Designing an antibody Fv against Nse1

The target is non-structural maintenance of chromosomes element 1 (Nse1) from Schizosaccharomyces pombe: MEKERQDGLSDKHKFILQYIMCRTAGVDNEQVRELVQEQYGETATVEDVINELNNSLHNFDFKIKRVQDQLDGRLTLHFQNLSGDPVSQMATPYPPVQIELMRKIIEWIMKCDDYQYSLTTLQIQKLSRKEMGLAPSVIESHLHTFERDGWLRQREGIWTFTNHALAELDAYLHNEYESNLYECNACREIVIAGYVCDCGYCLHVYCCKHLAHVNCINCNTPWANATVIGRW

The starting antibody Fv is: VH: QVQLQQSGPRLVRPSQTLSLTCAISGDSVSSDSVAWSWIRQSPSRGLEWLGRTYYRSKWYYDYAVSVKSRITVNPDTSRNQFTLQLNSVTPEDTALYYCARDQGIAAAFLYYFDYWGQGTLVTVSS VL: QSALTQPASVSGSPGQSITISCTGTSSDVGGYNFVSWYQQHPDKAPKVLLYEVSNRPSGVSSRFSGSKSGNTASLTISGLQAEDQADYHCSSYTTSSTYVFGGGTKLTVL

Predicted structure:
Amino acid sequence: MEKERQDGLSDKHKFILQYIMCRTAGVDNEQVRELVQEQYGETATVEDVINELNNSLHNFDFKIKRVQDQLDGRLTLHFQNLSGDPVSQMATPYPPVQIELMRKIIEWIMKCDDYQYSLTTLQIQKLSRKEMGLAPSVIESHLHTFERDGWLRQREGIWTFTNHALAELDAYLHNEYESNLYECNACREIVIAGYVCDCGYCLHVYCCKHLAHVNCINCNTPWANATVIGRW
Amino acid sequence: QVQLQQSGPRLVRPSQTLSLTCAISGDSVSSDSVAWSWIRQSPSRGLEWLGRTYYRSKWYYDYAVSVKSRITVNPDTSRNQFTLQLNSVTPEDTALYYCARDQGIAAAFLYYFDYWGQGTLVTVSS
Amino acid sequence: QSALTQPASVSGSPGQSITISCTGTSSDVGGYNFVSWYQQHPDKAPKVLLYEVSNRPSGVSSRFSGSKSGNTASLTISGLQAEDQADYHCSSYTTSSTYVFGGGTKLTVL
Repeated sequence: MEKERQDGLSDKHKFILQYIMCRTAGVDNEQVRELVQEQYGETATVEDVINELNNSLHNFDFKIKRVQDQLDGRLTLHFQNLSGDPVSQMATPYPPVQIELMRKIIEWIMKCDDYQYSLTTLQIQKLSRKEMGLAPSVIESHLHTFERDGWLRQREGIWTFTNHALAELDAYLHNEYESNLYECNACREIVIAGYVCDCGYCLHVYCCKHLAHVNCINCNTPWANATVIGRW
Repeated sequence: QVQLQQSGPRLVRPSQTLSLTCAISGDSVSSDSVAWSWIRQSPSRGLEWLGRTYYRSKWYYDYAVSVKSRITVNPDTSRNQFTLQLNSVTPEDTALYYCARDQGIAAAFLYYFDYWGQGTLVTVSS
Repeated sequence: QSALTQPASVSGSPGQSITISCTGTSSDVGGYNFVSWYQQHPDKAPKVLLYEVSNRPSGVSSRFSGSKSGNTASLTISGLQAEDQADYHCSSYTTSSTYVFGGGTKLTVL
């Protein structure tokens, strides 16, 4: 057992690990597959290499998680920290006020009305003034920092979690926001872009396209009539 | 590199509980990329999927309708293994039992069994 | 839960092509593209040949191919060889989050 882990941590494994770690926003699974095949031969699989890395990383409370984009299904690999309070860990380089703001943004996203799981810049500004006393220009600065560091993404002023943040926050969101969560019935991952049927059956946008018929398989109601989760 | 090693009794009396263990090497039972299944094979019914367990931030369980009232599949993270318990067995539960790694939960759409244990022939007889 | 229907046996001579059918319902083979095929030699565990109807895992010969039309999936073995003599099983994921298997097909190479 010990010999096998040592054999699995070759220079090639360390190269693959370093490649993934250096890309904090995530790395395309196909790029890693090409590297794995180049280093180990055409019969080698990303799954086997990642499993071997994760066996070693587990001892340090780290892992590599494969994440499917909820809209287009692209697979990316993310290096994540499993230890402690994920918000404090992801926000370690920030001053206390920014850590508090991140916790509030997570709360506001998870408790959004109408299944939106996203906030406009104006909504964040109003909520942060009301609950934290922060000026709008301070909020814009902090949002840029969170975007630069890969925790939040925005489109036309609508802010939500990145795939990296979802991977890092997974345990935290399950622990703190269980009653506000939707999970995909196909893959069991958190849904912030998808559909929920009146019967409660829930799918990511991509999973619905890939796996489902025109109608919900649980109650036969058309997916066109389902409640949309997220703004995408 | 993944290997599945099965163990458990080969003879079980009717109405008792069938209990089998599958030890995993080269992977973790708590891996969030796969699931862990039990499948049995008999001459009269061929291969029959029984159930699975998997971890996605918490433990999930799926069971075949035919055995749902009698089956339990349990992970054991400390020993890196998973078990099958089938209650109230009858001679119709006589079969060759396999554990298998199940790709059926990955969002990448795989839904097949890539590694199998060696098989355990269990006979249910008085 | 539905069982998938396969022919009990099929035979062919070396060099020929053979096809094994697997017929299900709209709740499995017809509803999804999650059909897989397994080869099983005597006294051995099954080994996956195809997944997602037609995809070959690394290390599986290109002589094995798969297709699906409606509720019926097919495994085709071209250039039949003596070592292809085995049992062949189809499987499908179902809309109830379960798996079903076919009854198996014994291939005899003459």

Binder residues carry HC or LC for the heavy or light chain, and unprefixed residues belong to Nse1. Numbering runs sequentially along each chain, without an antibody numbering scheme. Every structure and binding outcome here comes from computational prediction, not measurement.

The site spans helices, strands and loops of Nse1. At the start, HC D32 in CDR-H1 forms a salt bridge with strand residue K63. In CDR-H2, HC Y54, HC R56 and HC Y60 gather around loop residue R188, while HC S57 meets helical D170 and H174. CDR-H3 places HC A107 against Q68 and HC F109 against Y206 and H210. LC Y32 and LC F34 rest on neighbouring L211. Each mutant is built on and compared with the working design, the best one so far.

1. HC S31->D, HC Y61->D and HC A107->D put an aspartate in each heavy-chain CDR. Of the old residues, only HC A107 has a steady partner, Q68. The mutant ranks lower than the start. No reliable pose emerges, so contacts cannot show which substitution is responsible.

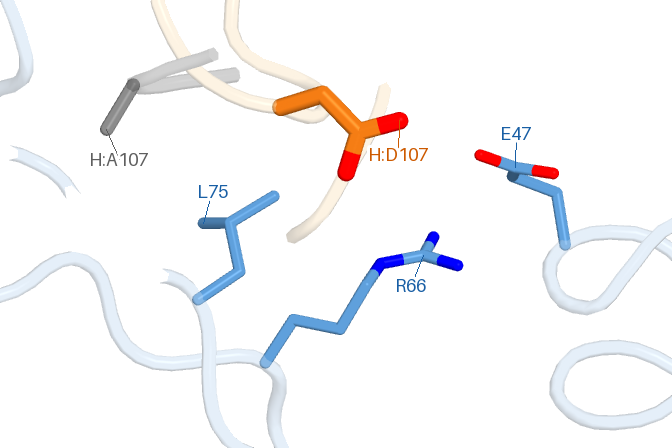
HC A107->D near E47, R66 and L75, with the old binder overlaid on the new pose (old side chain gray, new orange, target residues blue). These views use one predicted model apiece and draw its polar contacts as dashes; only those that persist from model to model count as bonds in the text.

2. HC S31->D and HC Y61->D are tried as a pair, replacing residues with no consistent hold on Nse1. Predicted affinity decreases. The pose is again uncertain, and the result shows that the pair can be unfavorable even with HC A107 intact.

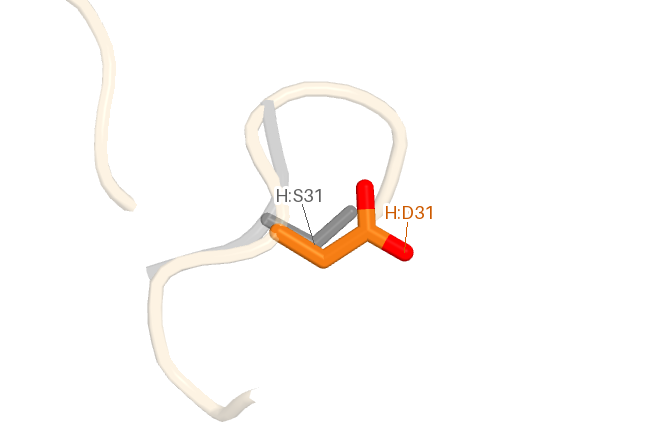
HC S31->D, with the old binder overlaid on the new pose and no target residue near enough to draw.

3. HC S31->D and HC Y61->D are joined by HC L110->Y in CDR-H3, another position without a steady contact. The ranking is about level with the start, which remains the working design. HC Y110 lies against Y206 and H210 and hydrogen-bonds to both. The pose shifts, adding CDR-H3 packing at R66, L75 and E189 but removing some at R188, H174 and Y206. The gains and losses may cancel.

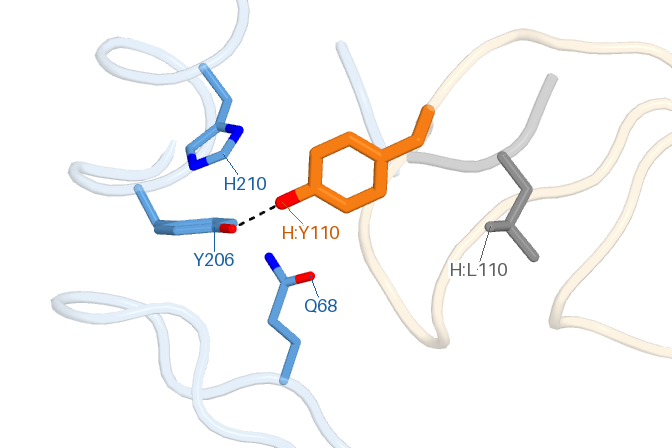
HC L110->Y with Q68, Y206 and H210.

4. This mutant combines HC S33->Y, HC A108->W and, in CDR-L2, LC S58->T. Beforehand, HC S33 grazes E47, HC A108 skims R66, Q68 and L75, and LC S58 just reaches T43. It is a poorer predicted binder, with no dependable pose. Tryptophan may be too bulky so close to the strands, though its effect is not isolated.

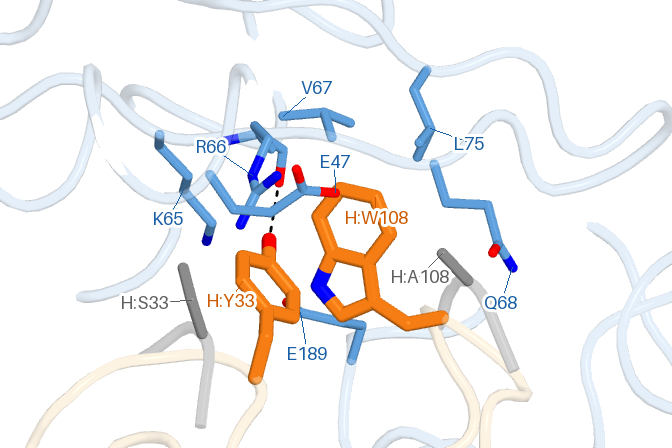
HC A108->W and HC S33->Y with target residues including E47, R66, Q68 and L75.

5. HC S31->D and HC Y61->D now come with LC Y93->W in CDR-L3. None of the old residues engages Nse1 steadily. Predicted affinity increases, and this becomes the working design. HC D31 only brushes K63, and the other new residues find no stable partner. Comparison with mutant 2 credits the tryptophan in this background, but the contacts do not explain why.

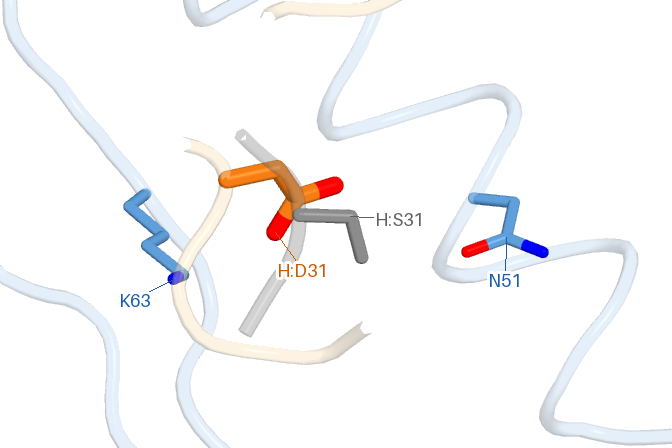
HC S31->D with N51 and K63.

6. The substitutions are HC S30->Y, HC S57->Y and LC W93->Y. Only HC S57 has steady contacts, hydrogen-bonding to D170 and H174 and resting on the latter. Predicted affinity hardly moves, so the working design stays. HC Y57 keeps the packing without the hydrogen bonds, the other tyrosines remain unengaged, and HC A107 gains contact with Q68. Added packing may offset the lost polar bonds.

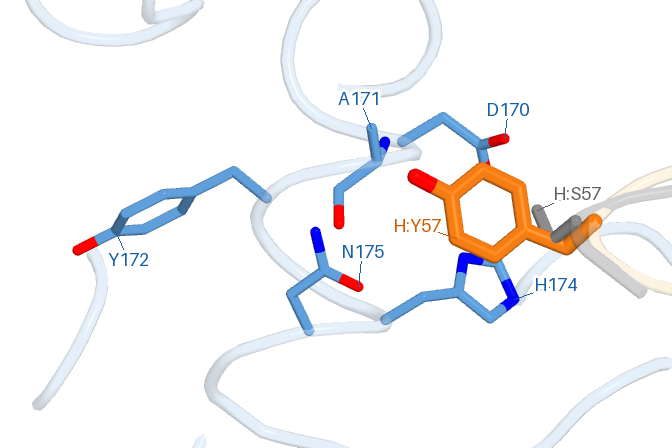
HC S57->Y with target residues including D170 and H174.

7. HC D27->S, HC D31->E, HC A107->V and LC F34->Y are made together. In the working design, HC A107 leans on R66, with only glancing contacts from HC D27 to N55, HC D31 to K63, and LC F34 to H210 and L211. This mutant ranks lower. It cannot be placed on Nse1 with confidence, leaving the cause unresolved.

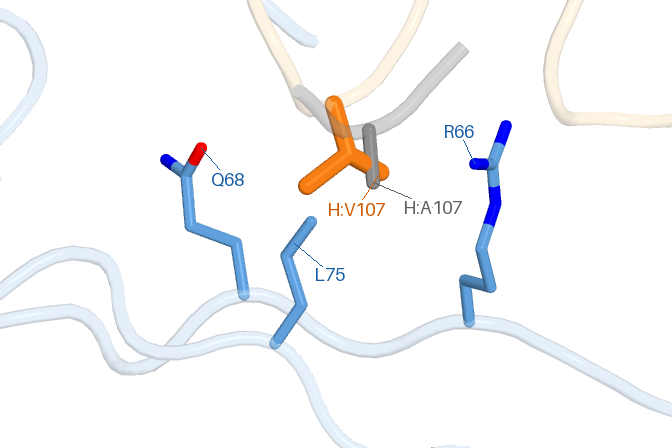
HC A107->V with R66, Q68 and L75.

8. Next come HC S28->R, HC V34->Y, HC A106->T and LC W93->Y. HC S28 grazes H58 and HC A106 grazes R66, while the others lack steady partners. The result is a better predicted binder, and all four substitutions are carried forward. HC R28 lies against H58, HC Y34 just reaches E47 and R66, and HC A107 gains packing against Q68. HC T106 and LC Y93 make no lasting contact. Longer CDR-H1 side chains plausibly reach the helical surface better, and the light-chain tryptophan proves dispensable here.

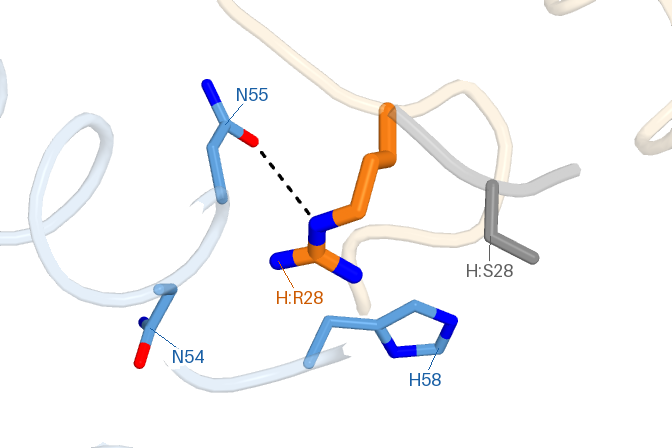
HC S28->R with N54, N55 and H58.

9. HC D31->S changes a residue that brushes N51, and HC S57->R one that hydrogen-bonds to D170 and rests on H174. The ranking is essentially unchanged, and neither is kept. HC S31 still brushes N51. HC R57 forms salt bridges with D170, E183 and E189 and hydrogen-bonds to H174 and the R188 backbone. It also approaches positively charged K65, and HC F109 loses packing against Q68. These costs, plus that of stripping water from charged groups, may absorb the gains.

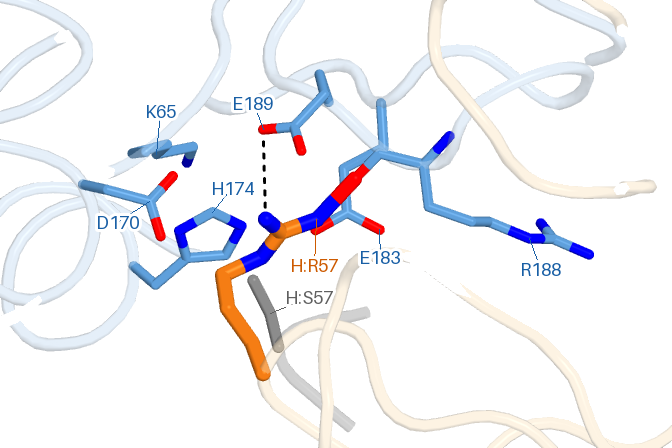
HC S57->R with K65, D170, H174, E183, R188 and E189.

10. HC G26->L and HC S33->E both alter CDR-H1. The glycine backbone hydrogen-bonds to N51 and N55, and the serine lightly touches R66. Predicted affinity decreases. HC E33 forms salt bridges with K63 and R66, but the HC L26 backbone bonds to H58 instead, and LC F34 loses its packing against L211. Glycine may permit a loop shape that leucine disfavors, at a cost the salt bridges do not repay.

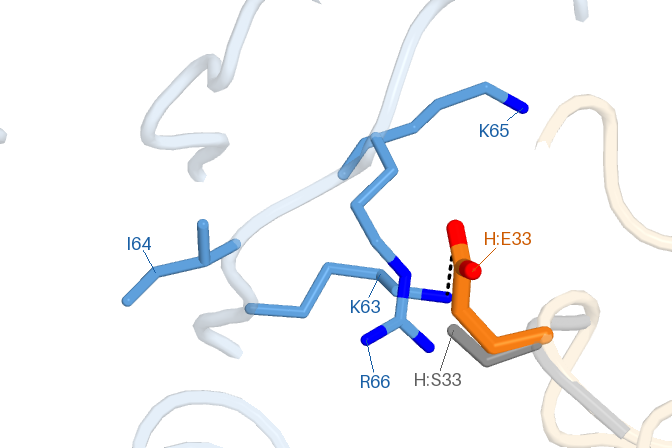
HC S33->E near K63, K65 and R66, with the old binder overlaid on the new pose.

11. HC S57->R is paired with HC T106->D. The serine contacts D170 and H174, while the threonine has no regular partner. This is a comparable predicted binder, and the working design stands. Salt bridges link HC R57 to D170, HC D106 to R66 and HC R56 to E189, and HC R57 also holds H174. Such charge pairs may gain little over their interactions with water.

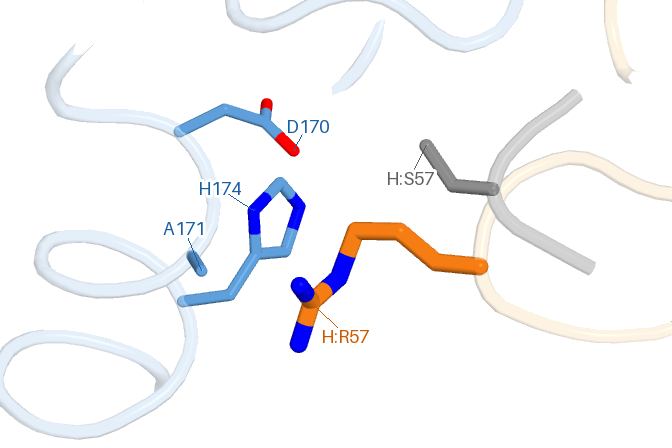
HC S57->R with D170, A171 and H174.

12. HC Q103->R and HC T106->A replace CDR-H3 residues that make no steady contact. The mutant ranks alongside the working design and is set aside. HC R103 forms a salt bridge with E47, while HC A106 stays unengaged. LC T95 gains packing against I217 as LC F34 loses it against H210, suggesting a roughly even trade.

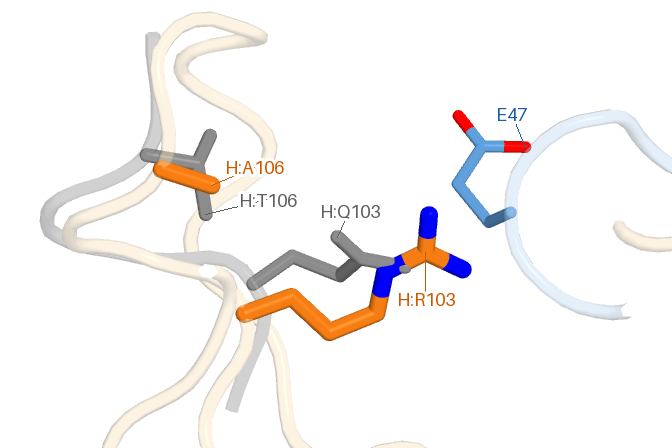
HC Q103->R and HC T106->A with E47.

13. HC S33->E, HC S57->R and HC A107->P are combined. Beforehand, HC S33 skims R66, HC S57 meets D170 and H174, and HC A107 rests on Q68. The mutant ranks higher and becomes the working design. HC E33 pairs with R66, and HC R57 engages D170, E183, E189, H174 and the R188 backbone, still close to K65. HC P107 retains Q68, and HC R56 gains a hydrogen bond to the C187 backbone. Proline may stiffen CDR-H3 while the charges complement their surroundings, but no substitution can be credited alone.

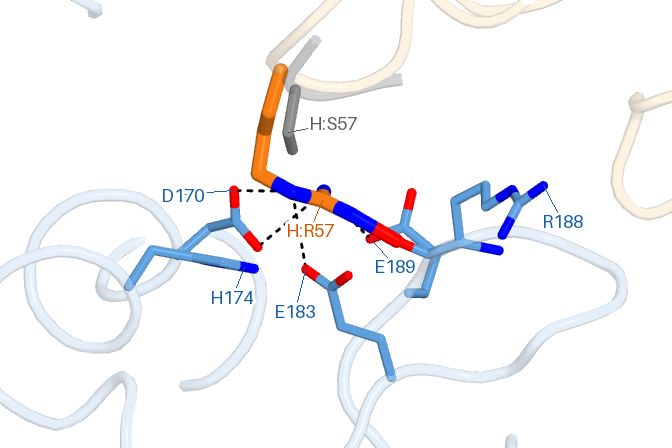
HC S57->R with D170, H174, E183, R188 and E189.

14. HC E33->S, HC T106->A and HC P107->A restore starting residues. The glutamate pairs with R66, the proline sits against Q68, and the threonine has no steady partner. The mutant is a poorer predicted binder. The salt bridge disappears, HC A107 only grazes Q68, and HC R56 loses its bond to C187. Since HC R57 remains, the previous gain probably depends on the glutamate, the proline or both.

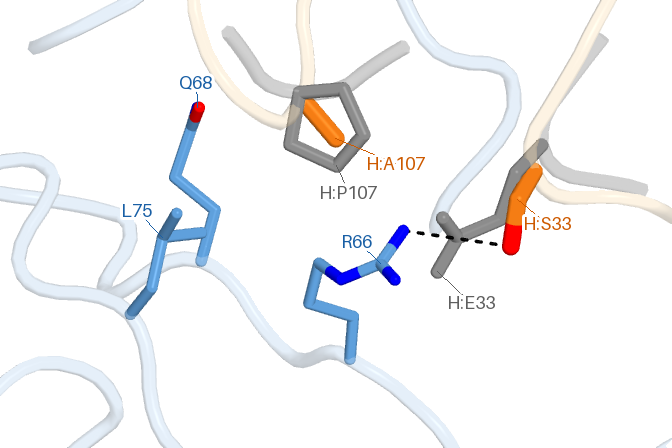
HC P107->A and HC E33->S with R66, Q68 and L75.

15. HC E33->Y replaces the salt-bridge partner of R66, and HC Q103->R replaces an unengaged glutamine. Predicted affinity increases, and both enter the working design. HC Y33 packs against E47 and R66, HC R103 forms a salt bridge with E47, and HC Y34 now rests on and hydrogen-bonds to E47. This cluster seems to outweigh the approach of negatively charged HC D114 to the same glutamate. Mutant 12 has that salt bridge without a gain, so the surrounding tyrosines may matter.

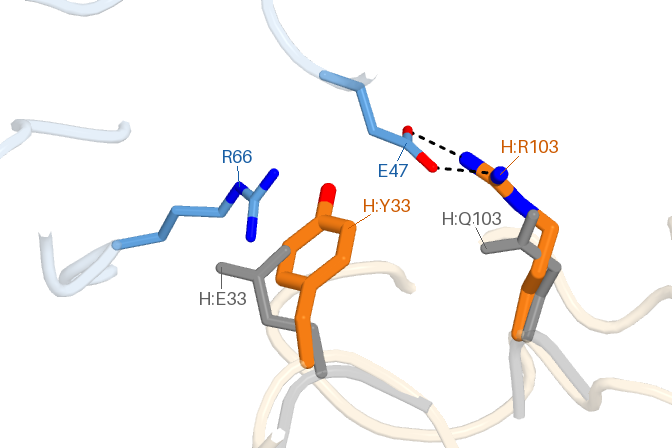
HC E33->Y and HC Q103->R with E47 and R66.

16. HC D31->S and HC T106->A come with LC R56->K in CDR-L2. The aspartate brushes N51, the threonine skims Q68, C187 and C207, and the arginine has no steady contact. Predicted affinity is about the same, and the working design is retained. HC S31 hydrogen-bonds to N51, HC A106 packs against C187, and LC K56 stays unengaged. HC D27 takes over the bonds to N51 and N55 from HC G26, while HC Y34 loses its bond to E47. The contacts appear to be exchanged without net benefit.

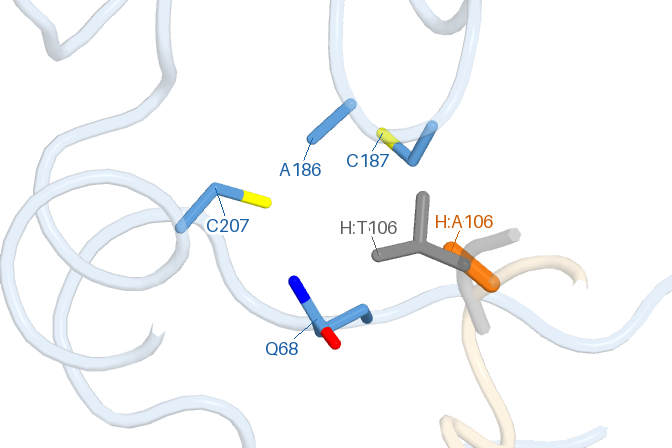
HC T106->A with Q68, A186, C187 and C207.

Mutant 15 is the best design overall, ranking far higher than the start with a confidently predicted interface. It carries HC S28->R, HC S31->D, HC S33->Y, HC V34->Y, HC S57->R, HC Y61->D, HC Q103->R, HC A106->T and HC A107->P, with the original light chain.

Its sequence is: VH: QVQLQQSGPRLVRPSQTLSLTCAISGDRVSDDYYAWSWIRQSPSRGLEWLGRTYYRRKWYDDYAVSVKSRITVNPDTSRNQFTLQLNSVTPEDTALYYCARDRGITPAFLYYFDYWGQGTLVTVSS VL: QSALTQPASVSGSPGQSITISCTGTSSDVGGYNFVSWYQQHPDKAPKVLLYEVSNRPSGVSSRFSGSKSGNTASLTISGLQAEDQADYHCSSYTTSSTYVFGGGTKLTVL

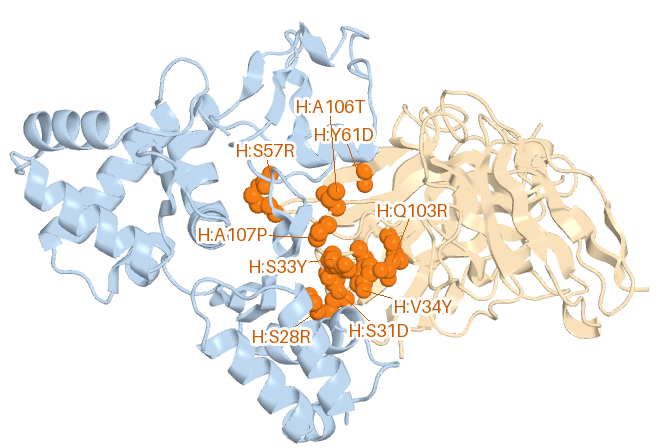
The whole final complex, with Nse1 pale blue, the binder pale orange and side chains that differ from the start as orange spheres.

The predictions favor a binder that combines complementary charge with packing. Along the helical surface from E47 to H58, they favor glycine at HC 26 with its backbone bonded to N51 and N55, a long arginine at HC 28 against H58, and tyrosines at HC 33 and HC 34 joining HC R103 around E47. On the strands, acidic HC D32 pairs with K63, and compact HC P107 rests on L75.

Around R188, the favored design keeps HC Y54, HC R56 and HC Y60, with HC R57 reaching H174 and E183. The patch around H210 and L211 takes aromatic side chains: HC F109, HC Y111, LC Y32 and LC F34. The substitutions are supported mostly as combinations, and many retained contacts are never varied.

The predictions argue for caution with leucine at HC 26, tryptophan at HC 108, and aspartate or valine at HC 107, each seen only in a lower-ranking combination. They also disfavor adding aspartates at HC 31 and HC 61 with no other change. New salt bridges often leave predicted affinity unimproved, so the favored ones are those that come with well-packed neighbours and preserve the rest of the interface.